# Reading a minibinder's interface with a phage P1-related protein

The starting design is a 90-residue minibinder that rests its third and fourth helices, and the loop between them, against a bacterial phage P1-related protein. Every structure and binding effect described here is computed, and nothing has been measured.

Target sequence: MNTPPELIAFAGFDSWNDYENEIYAIYLETVVNANLLFLNTPVKVRFRPTTKDKAFGFWHLISEAADQNNKDEDDRLPDLKRCERIRWVAWCITNAHQAGFLYWENQRGRETHVVIWAEHLDFVVILAKRKTDLDEKYYLLKTAYCLREHTKRKLRKEY

Starting design: MKTKKEILKEKFDEILERARKMGTPEEAVQEIEKGLYEIRGLFSDSLLKKTLNKIRKQFEFVESGESDFSLIQYKLLLGIALSDFEKENQ

On binder helix 4, I72, L76 and I80 cover a hydrophobic patch formed by target F10, W16, P78 and L80, while binder Q73 hydrogen bonds to the target backbone. From helix 3, K54, K57 and F61 gather around target L77. In the binder's loop, the backbone of G65 hydrogen bonds to target R148, and D68 forms salt bridges with target K81 and R148.

## Helix 4 and the hydrophobic patch

The first step is Q73->N, and predicted binding is much weaker than for the starting design, our initial reference. Binder Q73 hydrogen bonds to the backbone of target P78 and L80, whereas the variant cannot be placed reliably on the target. Asparagine has the same amide but is one methylene shorter, so it probably falls short of those backbone groups.

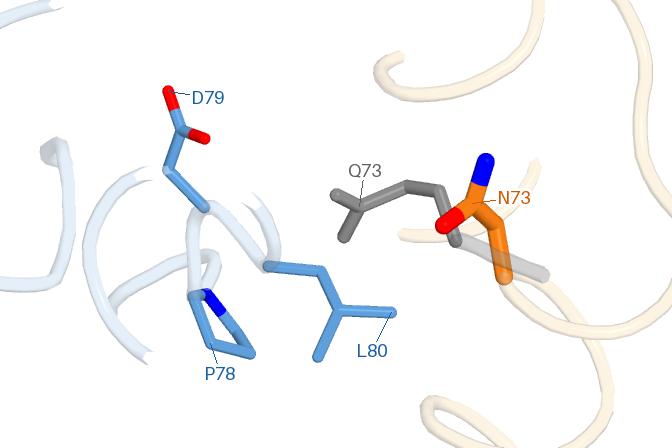
Binder Q73->N near target P78, D79 and L80, with the old side chain gray, the new one orange and target residues blue. Each close-up shows one of several predicted models, with close polar atoms joined by dashes; the text goes by what most predictions agree on, which may be fewer bonds.

L76->N is strongly disfavored by the calculation. The binder's leucine nestles among target F10, W16, P78 and L80, and with asparagine no dependable complex emerges. A small polar amide likely pays a price for leaving water while covering this nonpolar surface poorly.

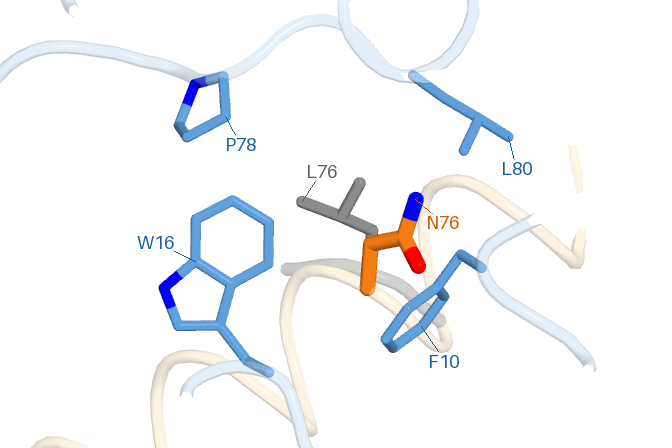
Binder L76->N, laid onto the earlier design's pose, with target F10, W16, P78 and L80.

With I72->M, predicted binding is stronger, and this design becomes the reference. Both side chains lie against target L80, so no new partner explains the gain. Methionine is longer and unbranched, which may let it fit that leucine more comfortably.

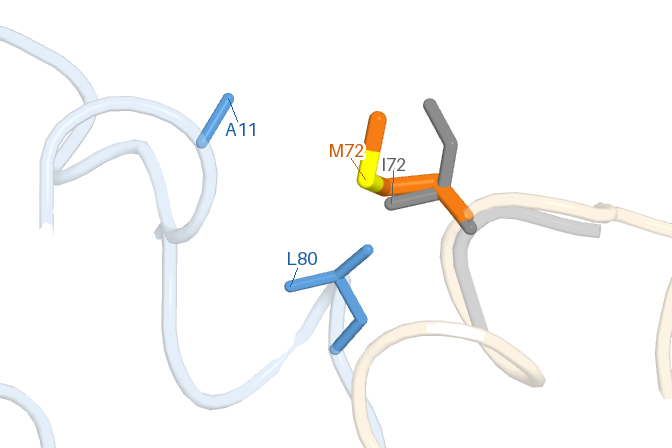
Binder I72->M beside target A11 and L80.

The L76->H variant is predicted to bind far more weakly. Leucine's hydrophobic contacts around target W16 give way to an uncertain binding arrangement. Histidine is larger than asparagine, but its ring is polar and rigid, so bulk alone does not seem to satisfy this patch.

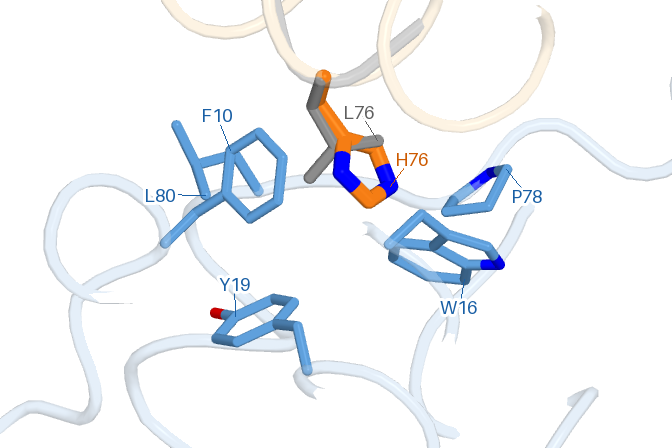
Binder L76->H, overlaid on the earlier design's pose, with target F10, W16, Y19, P78 and L80.

## The acidic rim and the neighboring patch

F61->R is favored by the calculation and joins M72 in the reference. Binder F61 leans on target E64 and L77; arginine instead forms a salt bridge with target D79. Binder L77 also comes into contact with the target's own L77. A positive side chain plausibly suits this acidic rim better than an aromatic ring does.

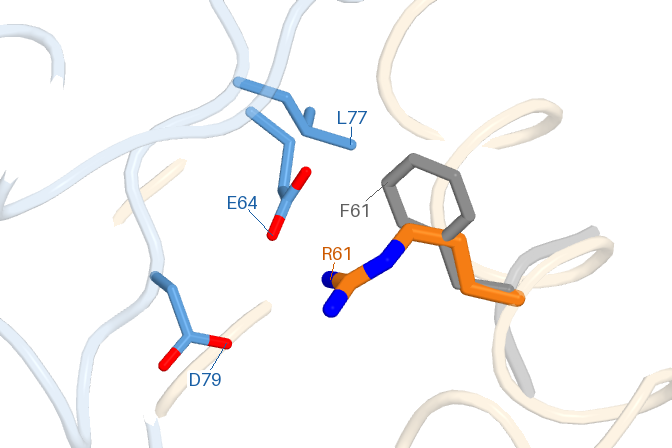
Binder F61->R among target E64, L77 and D79.

S67->W + L76->I leaves predicted binding about the same, and neither change is kept. Binder S67 only grazes target R148, while tryptophan lies against target E64 and D79. Isoleucine retains leucine's contacts with target F10, W16 and L80 and adds P78. Meanwhile, binder R61 trades its salt bridge for contact with target L77 and a hydrogen bond to the backbone of target A65. Binder K54 reaches target D75, and the two L77 side chains separate. These gains and losses may cancel.

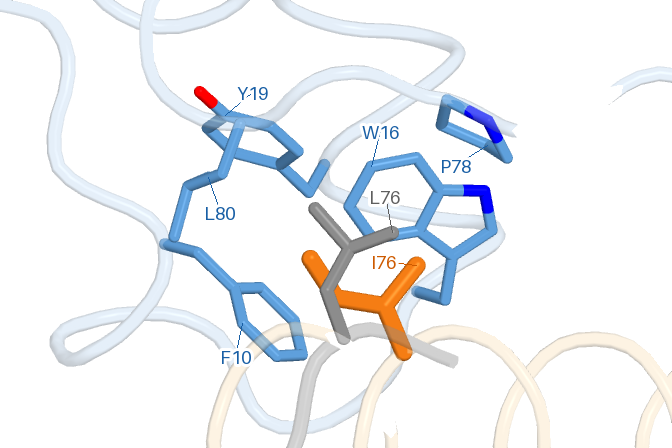
Binder L76->I with target F10, W16, Y19, P78 and L80.

For Q73->N + I80->M, predicted binding is much weaker. Methionine covers target W16 and P78 as isoleucine does, but binder N73 loses the hydrogen bonds to the target backbone and only brushes target L80. Binder R61 shifts from target D79 to L77 and the P78 backbone, and binder G65 lets go of target R148. Given its effect alone in the first step, Q73->N is the likelier cause.

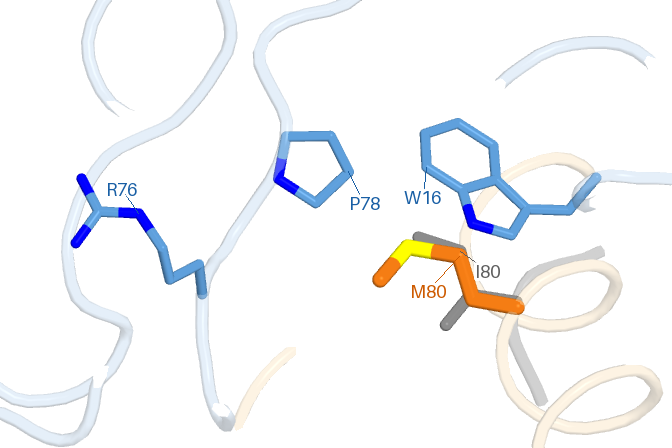
Binder I80->M near target W16, R76 and P78.

I80->Q makes little difference to predicted binding, so the reference stays. Glutamine keeps the contacts with target W16 and P78. Elsewhere, binder K54, L76 and L77 pick up target A66, Y19 and P78, respectively. Position 80 appears more tolerant of polarity than position 76, perhaps because glutamine's methylenes can touch the patch while its amide stays in water.

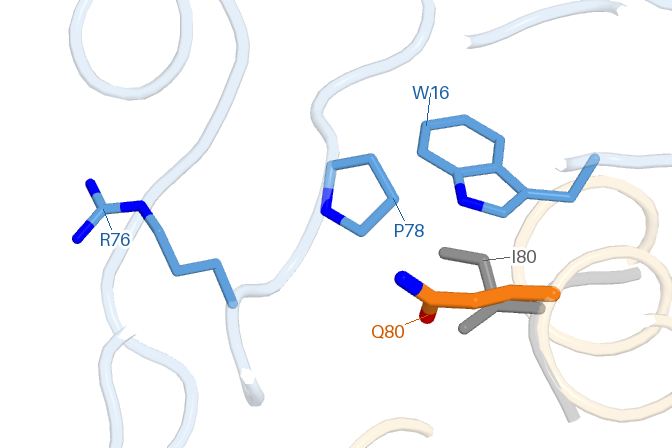
Binder I80->Q near target W16, R76 and P78.

On its own, L76->I is heavily disfavored by the calculation. Both isomers touch target F10, W16 and L80, so their partners do not explain the drop. Isoleucine branches closer to the backbone and may shift how the helix sits: the two L77 side chains part, and binder E66 approaches the like-charged target E64, although binder K54 and M72 gain contacts. By comparison, W67 seems to compensate for isoleucine in the earlier pair.

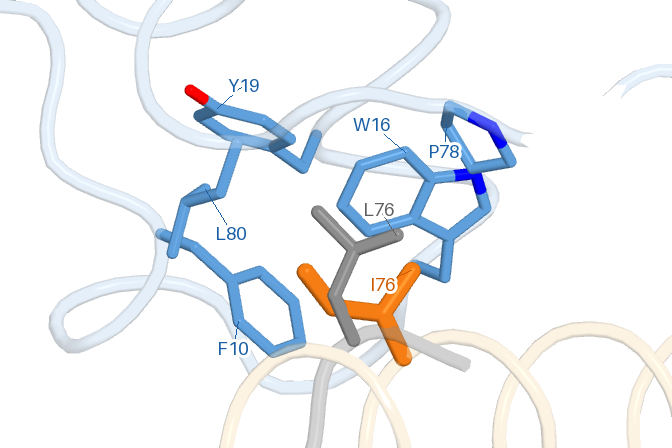
Binder L76->I amid target F10, W16, Y19, P78 and L80.

## The loop and the surroundings of target L77 and P78

G65->A + L77->Q is predicted to bind much more weakly. Alanine loses the backbone hydrogen bond that binder G65 makes to target R148, and binder D68 loses its salt bridge to target K81. Where binder L77 rests on target L77, glutamine only skims it and P78. A new hydrogen bond from binder Q58 to the backbone of target P78 does not offset this. The loop may need glycine's flexibility, or position 77 a nonpolar side chain; this step cannot separate the two.

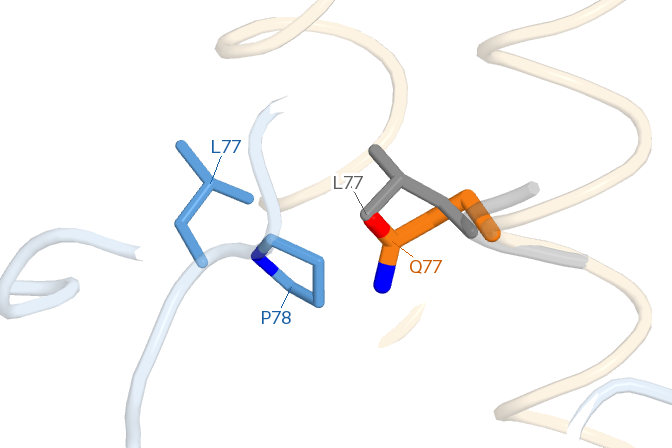
Binder L77->Q facing target L77 and P78.

With Q58->F + I80->V, predicted binding is much stronger, and both changes enter the reference. Binder position 58 makes only glancing contact with target L77 before and after, and valine meets target W16 and P78 just as isoleucine does. The new contacts lie along helix 3, where binder K50, K54 and K57 reach target D75, A66 and E64, respectively. The pair may let that helix settle closer to the target, but neither change can be credited alone.

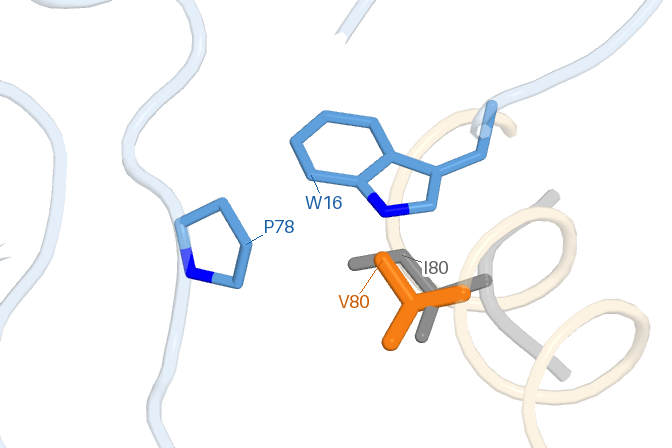
Binder I80->V against target W16 and P78.

## The edge near target N17

E86->M is disfavored by the calculation. Binder E86 is just within reach of target N17, and methionine has no lasting contact, so the interface offers little explanation. Glutamate may simply suit this peripheral position better than a hydrophobic side chain.

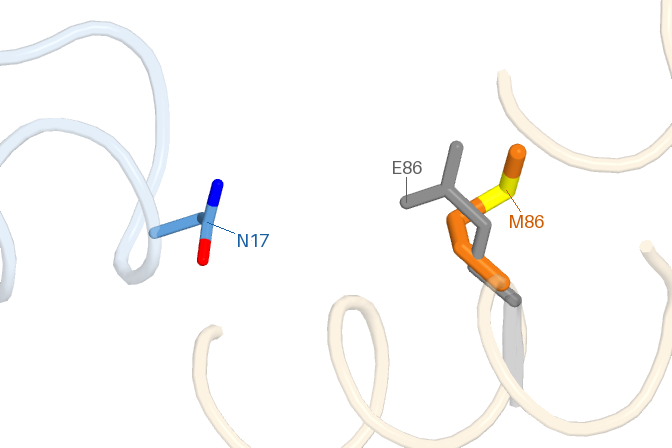
Binder E86->M near target N17.

V62->G + S83->D weakens predicted binding. Binder S83 hydrogen bonds to target N17; aspartate bonds to that residue's backbone and touches target W16, while binder D68 loses its salt bridge to target R148. Position 62 has no persistent target contact in either form. Glycine could loosen helix 3, or a charge beside the tryptophan could be costly, and either might account for the result.

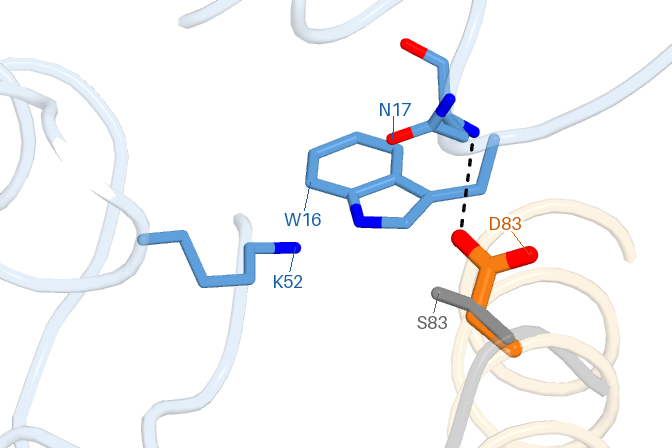
Binder S83->D with target W16, N17 and K52.

## Helix 3 and the support behind the interface

The K57->F variant is predicted to bind more weakly. Binder K57 lies along target E64, A66 and L77 and hydrogen bonds to the backbone of target A65. Phenylalanine keeps E64 and L77, but the hydrogen bond is gone, and both it and binder K54 are out of contact with target A66. Binder F58 gains target L77 and D79, while binder D84 nears the like-charged target D75. Lysine's flexible stem and charged tip probably fit this mixed surface better.

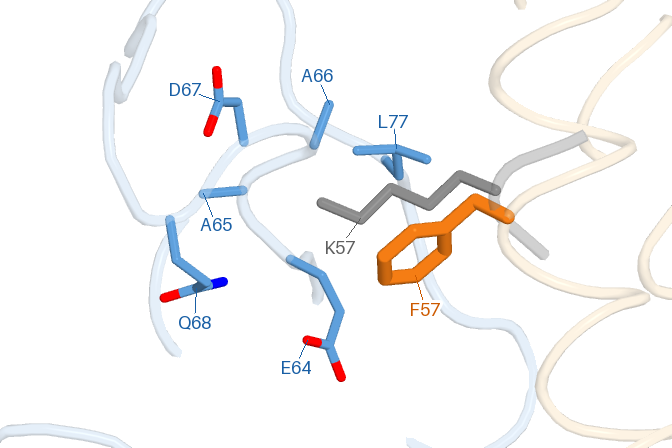
Binder K57->F beside target E64, A65, A66, D67, Q68 and L77.

After Y74->L, predicted binding is far weaker. Neither side chain makes sustained contact with the target, so the effect is presumably indirect. Binder K50 loses target D75, and binder K54 loses target A66 and its salt bridge to D75, though it still touches that aspartate. A salt bridge does appear between binder D84 and target K52. The tyrosine may help hold the binder's helices in position.

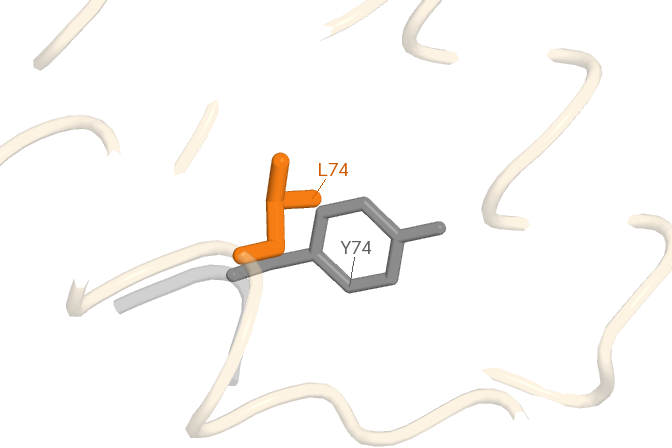
Binder Y74->L, with no target residue close enough to draw.

R61->F is sharply disfavored by the calculation. In the reference, binder R61 forms salt bridges with both target E64 and D79; with phenylalanine, no trustworthy placement is found. This supports a preference for positive charge here. Since the starting design does dock with F61, the reliance on arginine seems to depend on the other changes.

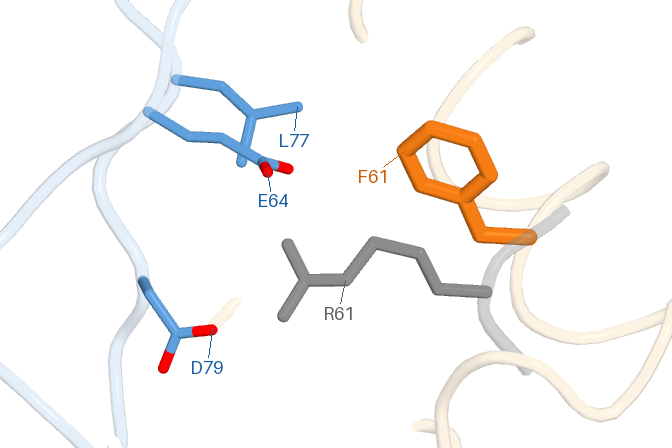
Binder R61->F, laid onto the earlier design's pose, with target E64, L77 and D79.

## The interface as a whole

The best design carries Q58->F + F61->R + I72->M + I80->V and is predicted to bind much more tightly than the start, with a confidently modelled interface.

Final design: MKTKKEILKEKFDEILERARKMGTPEEAVQEIEKGLYEIRGLFSDSLLKKTLNKIRKFFERVESGESDFSLMQYKLLLGVALSDFEKENQ

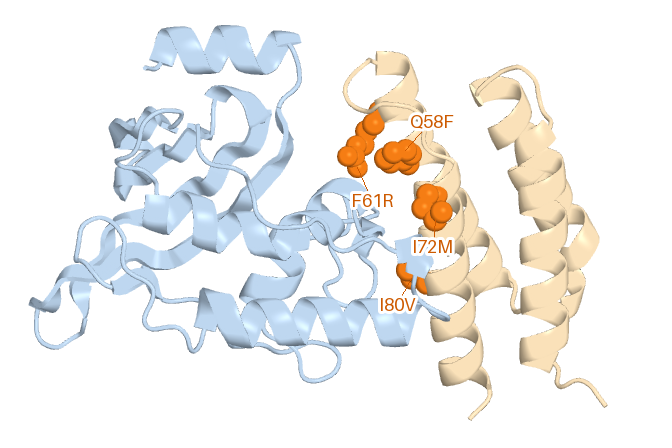
The final complex, with the target pale blue, the binder pale orange and side chains that differ from the start as orange spheres.

On binder helix 4, the predictions favor leucine at 76 for the patch of target F10, W16, Y19, P78 and L80, and glutamine at 73 to reach the target backbone. Methionine is preferred to isoleucine at 72. Position 80 is more permissive, with valine favored when paired with F58.

On helix 3, they favor long, positive side chains facing target E64, D75 and D79, especially binder R61 and K57, with K50 and K54 alongside. The best design also retains G65 and D68 facing target R148, its own L77 against the target's, and S83 beside target N17.

The predictions argue against shortening binder Q73, placing a polar residue or an uncompensated isoleucine at 76, and putting phenylalanine at 57 or 61. They also favor keeping binder Y74 and E86, even though these have little or no contact with the target.